User: The target is a MarR family winged helix-turn-helix transcriptional regulator from Roseobacteraceae.

Target sequence: MPDSHSSADNRAFFGPEDPDISYSRVWFYLLKSQRKFFPRFAQALKKVGINDPVWYEIIWELEKAGEHGKLMGELQEQLLLPQYALSRHVSRLEETGLVRREYIADGRRKQVLFLTEAGIGKHDEIWPIYLDALVKELSPLMSQDEAYDLARRMIKFLP

Starting minibinder: VAERIFQLFKAEFARFFGEEADEDDLRELLEAQAGSTERARALREALRERLPPEYFVFADQFLRSYFVLARALRREVDA

Co-folded model of the target and the binder:
Amino acid sequence: MPDSHSSADNRAFFGPEDPDISYSRVWFYLLKSQRKFFPRFAQALKKVGINDPVWYEIIWELEKAGEHGKLMGELQEQLLLPQYALSRHVSRLEETGLVRREYIADGRRKQVLFLTEAGIGKHDEIWPIYLDALVKELSPLMSQDEAYDLARRMIKFLP
Amino acid sequence: VAERIFQLFKAEFARFFGEEADEDDLRELLEAQAGSTERARALREALRERLPPEYFVFADQFLRSYFVLARALRREVDA
């Protein structure tokens, strides 16, 4: 017996046989979406000397910290990165002249990170390019209202 | 400058969440998120006791989008 398909997506999504498959759809679509979009966003960022999107996240956190800077440990917690990966990114950002560090002489060698003058100007250069890349990839797929609805749901995943 | 960025924040908040929040809470949230001092950090911790976590994530993204105004607000709040 053919059924009306006016609500087929809803029925499939809330099917009585396996309602938990809905969570697997969320995870696997996120995973594939990241793999699809990440290279495209990363390529846009490389045009302005940002070799990894994590560099932009570091720059933004240090922009927020202003003249007070940010402890390496605080940055690690905020970015959810292993210490070795963050340390490597910071060293490369130092080599490019965007970030500098100072050591606290307290026996534990705590590091405070700052943007250099070149690093501050870098955020102003990066964000419009990054946003343009995001808009180009996402706006054909969803309206602004749909993007807000998706973002409102996803914000609950974050700390 | 502070009032202008706050009116933008309030409007964007209402559009994103589909709800209004207490104006004093929103003003404190915006200033705490924009500030870089220990006072701002302490205010953020106090607000986390009574505001949903997603409000703080939203505020960070707002400041990222309006980064020129956010920078100006930080200077005022930190002063």

Advisor: All structures and mutation effects here come from computational prediction, not measurement.

User: How does F16I+S65A affect the bound state?

Advisor: It is predicted to be greatly destabilised. In the parent sequence, F16 in binder helix 1 packs against target Y148, A151, R152 and I155, while S65 in helix 4 grazes target W127. The variant has no reliable pose, so neither mutation can be singled out.

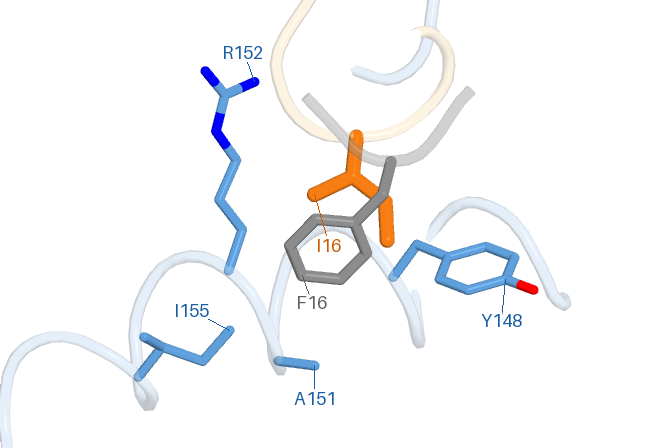
F16I beside target Y148, A151, R152 and I155, with the old side chain gray, the new orange and target residues blue. Here and below, any dashes link polar atoms that lie close in one sampled model; the text counts only contacts that most of the models share.

User: Is F16S a stronger or weaker candidate?

Advisor: Far weaker, the prediction suggests. Serine keeps the backbone hydrogen bond to target R152 but loses all the ring's packing. Binder F17 now touches target I155, yet apparently cannot replace that large hydrophobic anchor.

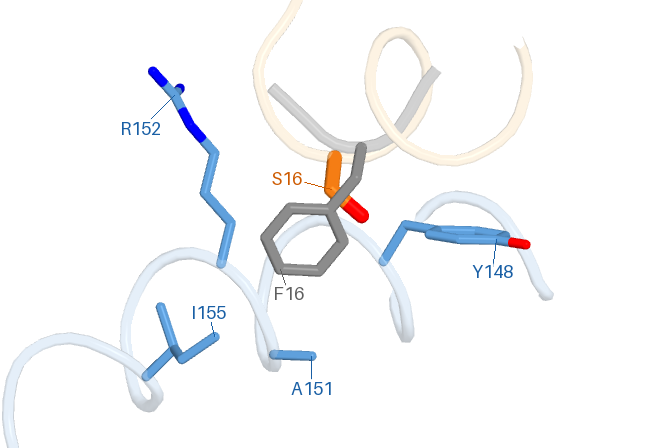
F16S with target Y148, A151, R152 and I155.

User: Would R71N+D78L bind any differently from the parent?

Advisor: Yes, more weakly, by prediction. R71 in binder helix 5 forms salt bridges with target E63 and D124, whereas asparagine only hydrogen-bonds to D124. Position 78 loses a faint touch on target H68. The lost charge pairing is the likelier cause, though untested alone.

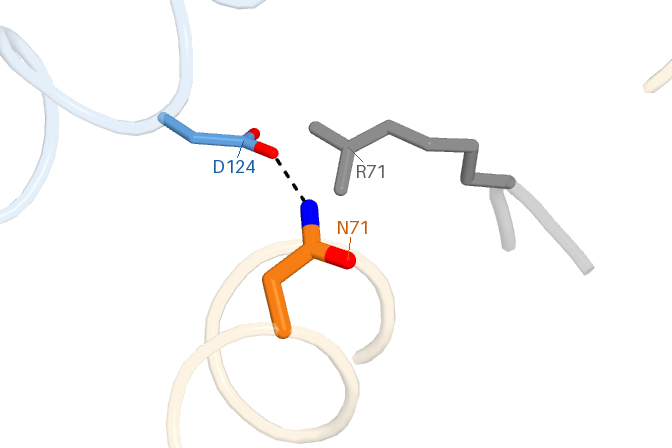
R71N with target D124, the old binder laid onto the new pose.

User: Could R15K+F16Y cost the binder some grip?

Advisor: Yes, the predicted grip loosens sharply. Binder R15 pairs with target D145 and lies against Y148, beside F16's patch. Both mutations are conservative, but no dependable pose emerges to show which is responsible.

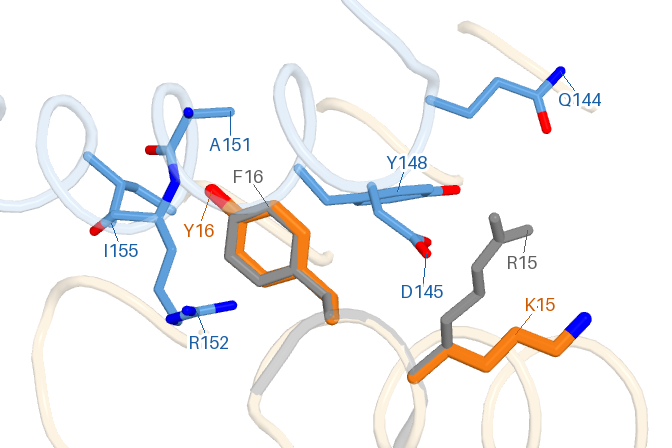
R15K+F16Y laid onto the earlier pose, near target D145, Y148, R152 and I155.

User: Does F67S make the binder stick better?

Advisor: Yes, predicted binding improves. F67 in helix 5 packs against target H123, D124 and W127; serine instead hydrogen-bonds to H123 and D124, so a small polar group seems to suit these polar partners. Binder R64 also leaves target W127 and gains a salt bridge with E57. F67S joins the parent sequence.

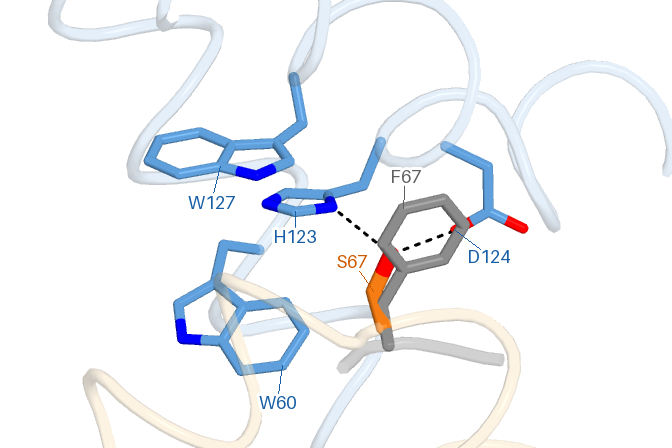
F67S with target W60, H123, D124 and W127.

User: Is Q61H a downgrade from that parent?

Advisor: No, it is predicted to be a lateral move. Either residue at this helix 4 position only brushes target W127, which may explain the indifference. The parent stays.

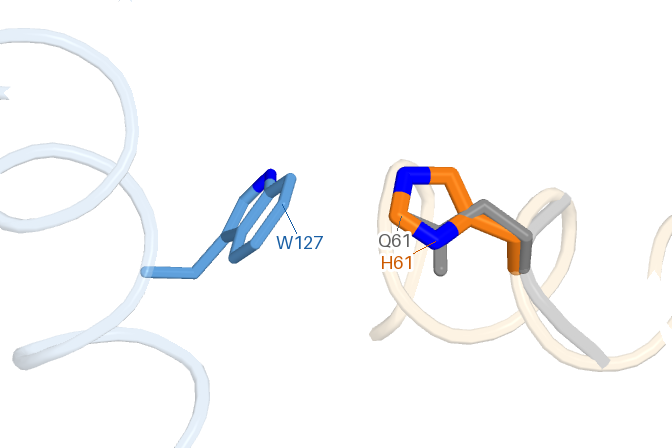
Q61H with target W127.

User: What does Y66N do to the bound state?

Advisor: The modelled bound state is essentially unaltered. This binder loop position has no lasting target contact with either side chain, and the mutation is not kept.

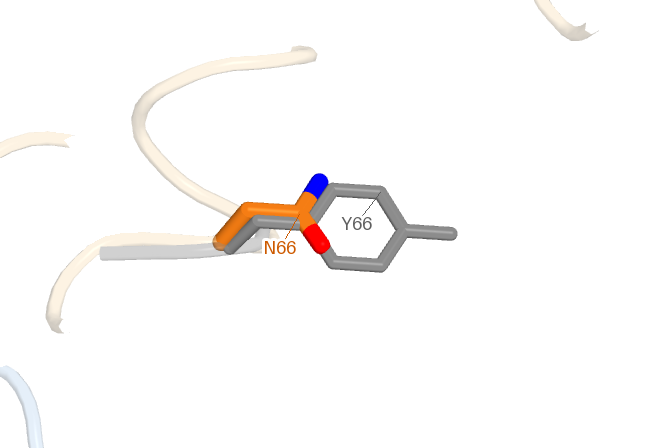
Y66N, with no target residue close enough to draw.

User: Would R64F be stronger or weaker?

Advisor: Neither; it seems equivalent in the prediction. R64 in binder helix 4 packs against target Y56, W60 and H123 and pairs with E57. Phenylalanine gives up the salt bridge but adds W127 packing and a backbone hydrogen bond to H123, plausibly an even trade. The parent keeps R64.

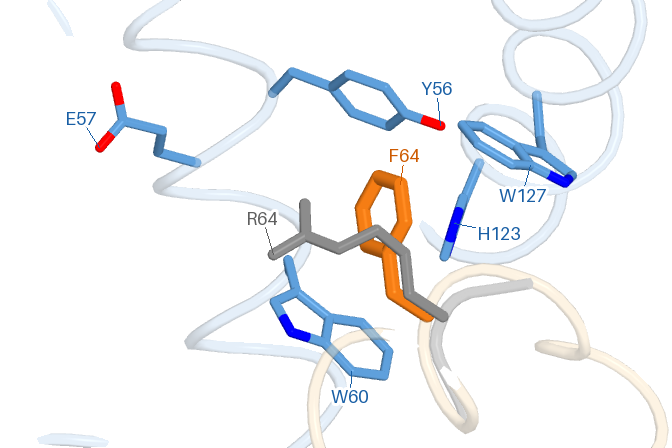
R64F with target Y56, E57, W60, H123 and W127.

User: Does R64E+R71K change how it binds?

Advisor: Yes, it is expected to bind much more weakly. Binder K71 retains both salt bridges. Binder E64 keeps the packing but replaces the partner of target E57 with a like charge. That reversal is the likelier culprit, although contacts elsewhere also disappear and neither mutation is isolated.

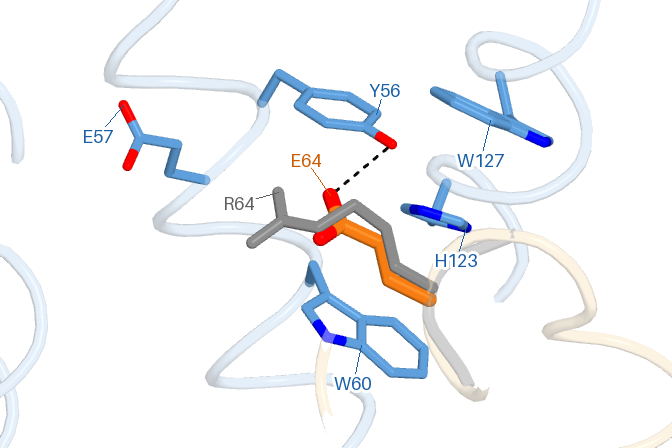
R64E with target Y56, E57, W60, H123 and W127.

User: Could F16V+R64Q loosen the grip?

Advisor: Yes, greatly, according to the prediction. Binder V16 packs only on target Y148, leaving A151, R152 and I155. Binder Q64 hydrogen-bonds to target Y56 and H123 but loses the E57 salt bridge. Either may contribute, though the shrunken anchor echoes F16S.

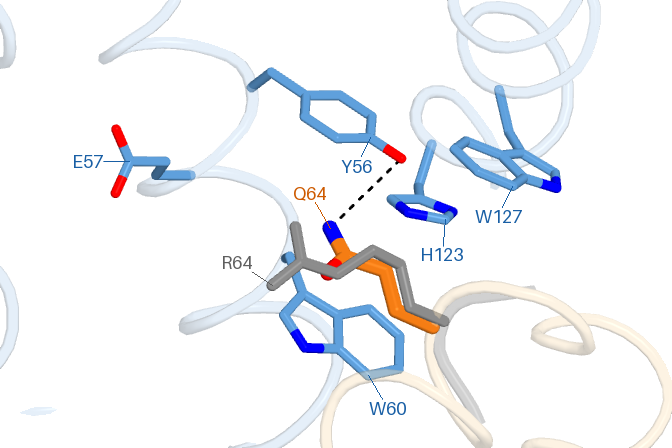
R64Q with target Y56, E57, W60, H123 and W127.

User: Does F16L+R74Y help it stick?

Advisor: No, predicted binding is far worse. Leucine retains packing on target Y148, A151 and R152, but misses I155 and the backbone hydrogen bond. In helix 5, tyrosine loses R74's salt bridge and hydrogen bond to target E63. This step weakens two patches, so the blame cannot be divided.

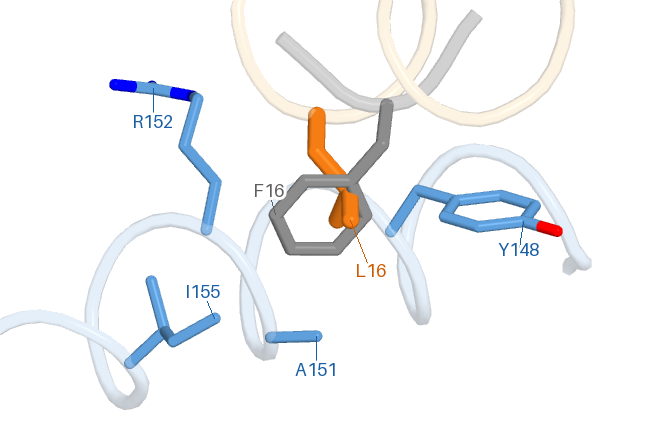
F16L with target Y148, A151, R152 and I155.

User: Should G18Q+S65E count as a downgrade?

Advisor: No, it is a predicted upgrade. Binder loop residue G18 makes no steady contact, whereas glutamine packs against target R152, next to the F16 anchor. Binder E65 rests on target W127 as serine does, and R64 returns to that ring. The extra packing may explain the gain, but neither mutation earns credit alone. Both enter the parent sequence.

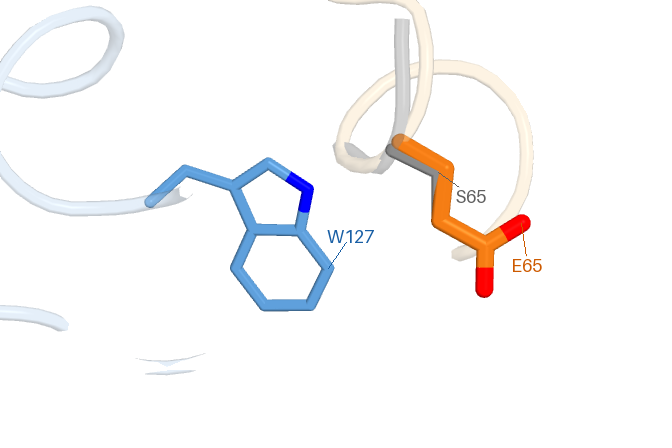
S65E with target W127.

User: How does R64Q+V68R affect the bound state?

Advisor: It is destabilised in the prediction. Binder Q64 hydrogen-bonds to target H123 but loses arginine's contacts with Y56, E57 and W127. In helix 5, V68 packs on target D124; R68 does too and adds a salt bridge, yet the pair still falls short.

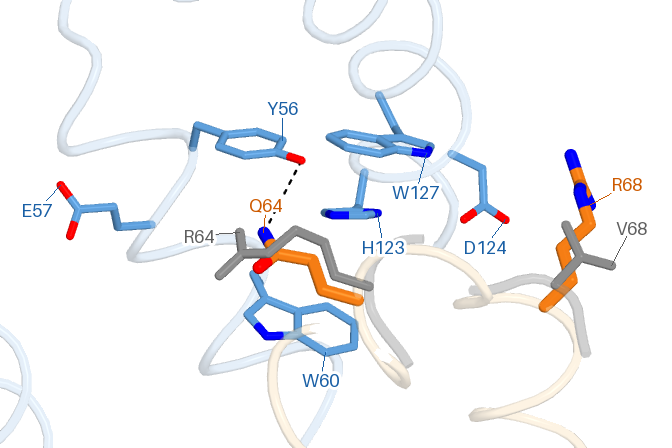
R64Q+V68R with target Y56, E57, W60, H123, D124 and W127.

User: Is A46R+R64M a stronger or weaker candidate?

Advisor: Neither, as modelled. Position 46 in binder helix 3 stays out of contact. Methionine loses the E57 salt bridge but packs against target Y56, W60, H123 and W127. As with R64F, broad hydrophobic contact seems to compensate. The parent is unchanged.

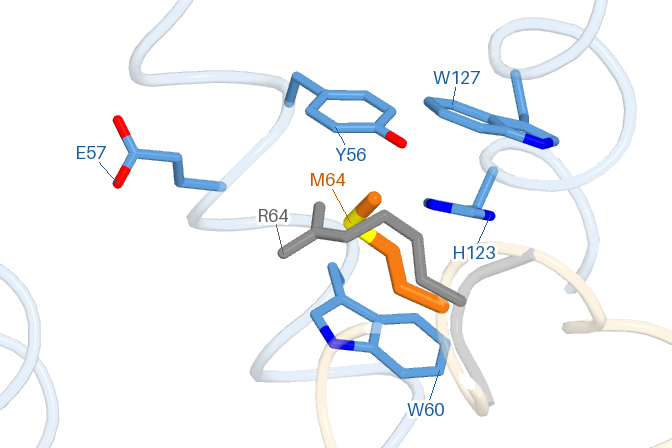
R64M with target Y56, E57, W60, H123 and W127.

User: Would V68R alone bind differently?

Advisor: Yes, far more weakly, by prediction. Binder V68 sits against target D124, and with arginine there no trustworthy pose forms. Crowding or repulsion from binder R64 and R71 is possible, and might explain the milder loss alongside R64Q, but no contacts confirm it.

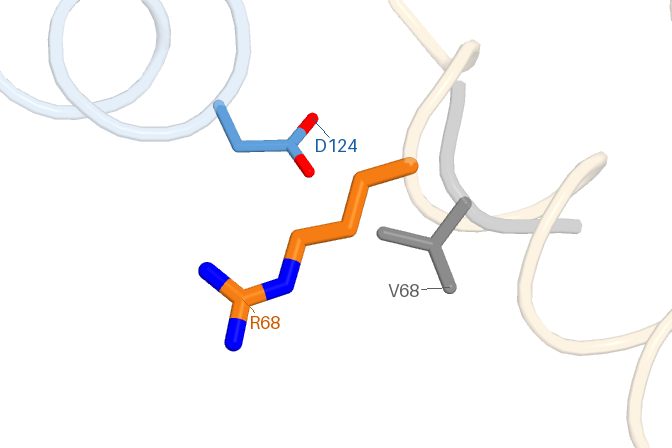
V68R with target D124.

User: Could A40S+R64Q cost some grip?

Advisor: Yes, the predicted grip loosens. Position 40 in binder helix 3 makes no steady contact either way, which points toward R64Q. Glutamine hydrogen-bonds to target Y56 and H123, but has neither arginine's E57 salt bridge nor the W127 packing of phenylalanine and methionine.

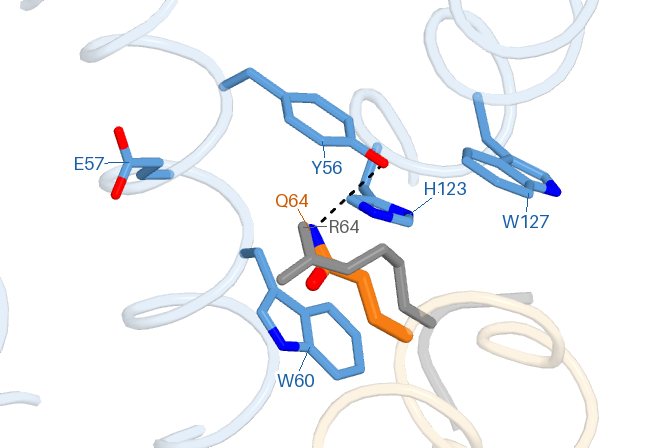
R64Q with target Y56, E57, W60, H123 and W127.

User: Does R15N improve binding?

Advisor: No, predicted binding is much worse. Binder R15 lies against target Y148, while the shorter asparagine only skims Y148 and R152. Binder E12 also loses its hydrogen bond to Y148. Arginine's long, flat-ended side chain probably helps cover this ring.

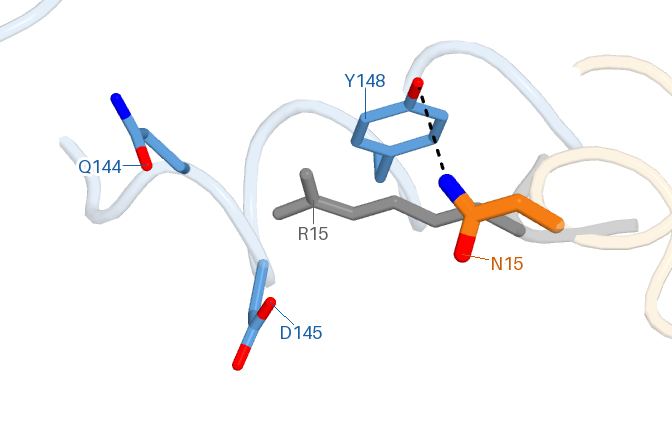
R15N with target Q144, D145 and Y148.

User: Which design is best overall?

Advisor: The one carrying G18Q+S65E+F67S, predicted to bind far better than the start, with a confidently modelled interface.

Final sequence: VAERIFQLFKAEFARFFQEEADEDDLRELLEAQAGSTERARALREALRERLPPEYFVFADQFLREYSVLARALRREVDA

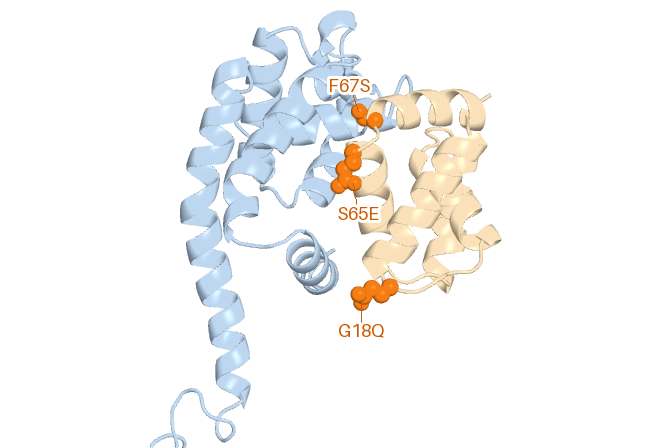
The final complex, target pale blue and binder pale orange, with side chains that differ from the start as orange spheres.

User: What does this target want from a binder?

Advisor: The predictions favor phenylalanine at binder position 16, against target Y148, A151, R152 and I155, with R15 covering Y148. Q18 extends this patch, though it is tested only with E65.

At the target's aromatic cluster of Y56, W60, H123 and W127, they favor arginine at binder position 64, which also pairs with target E57; phenylalanine or methionine does about as well. Position 67 prefers a small hydrogen-bonding serine to phenylalanine, with compact V68 beside it. Positive side chains at binder 71 and 74 appear to suit the acidic patch of target E63 and D124.

They disfavor shortening R15, placing arginine at 68, and every tested variant that replaces F16 or puts glutamine or glutamate at 64, though most of those carry a second mutation. The changes tried at binder positions 61 and 66 make little predicted difference.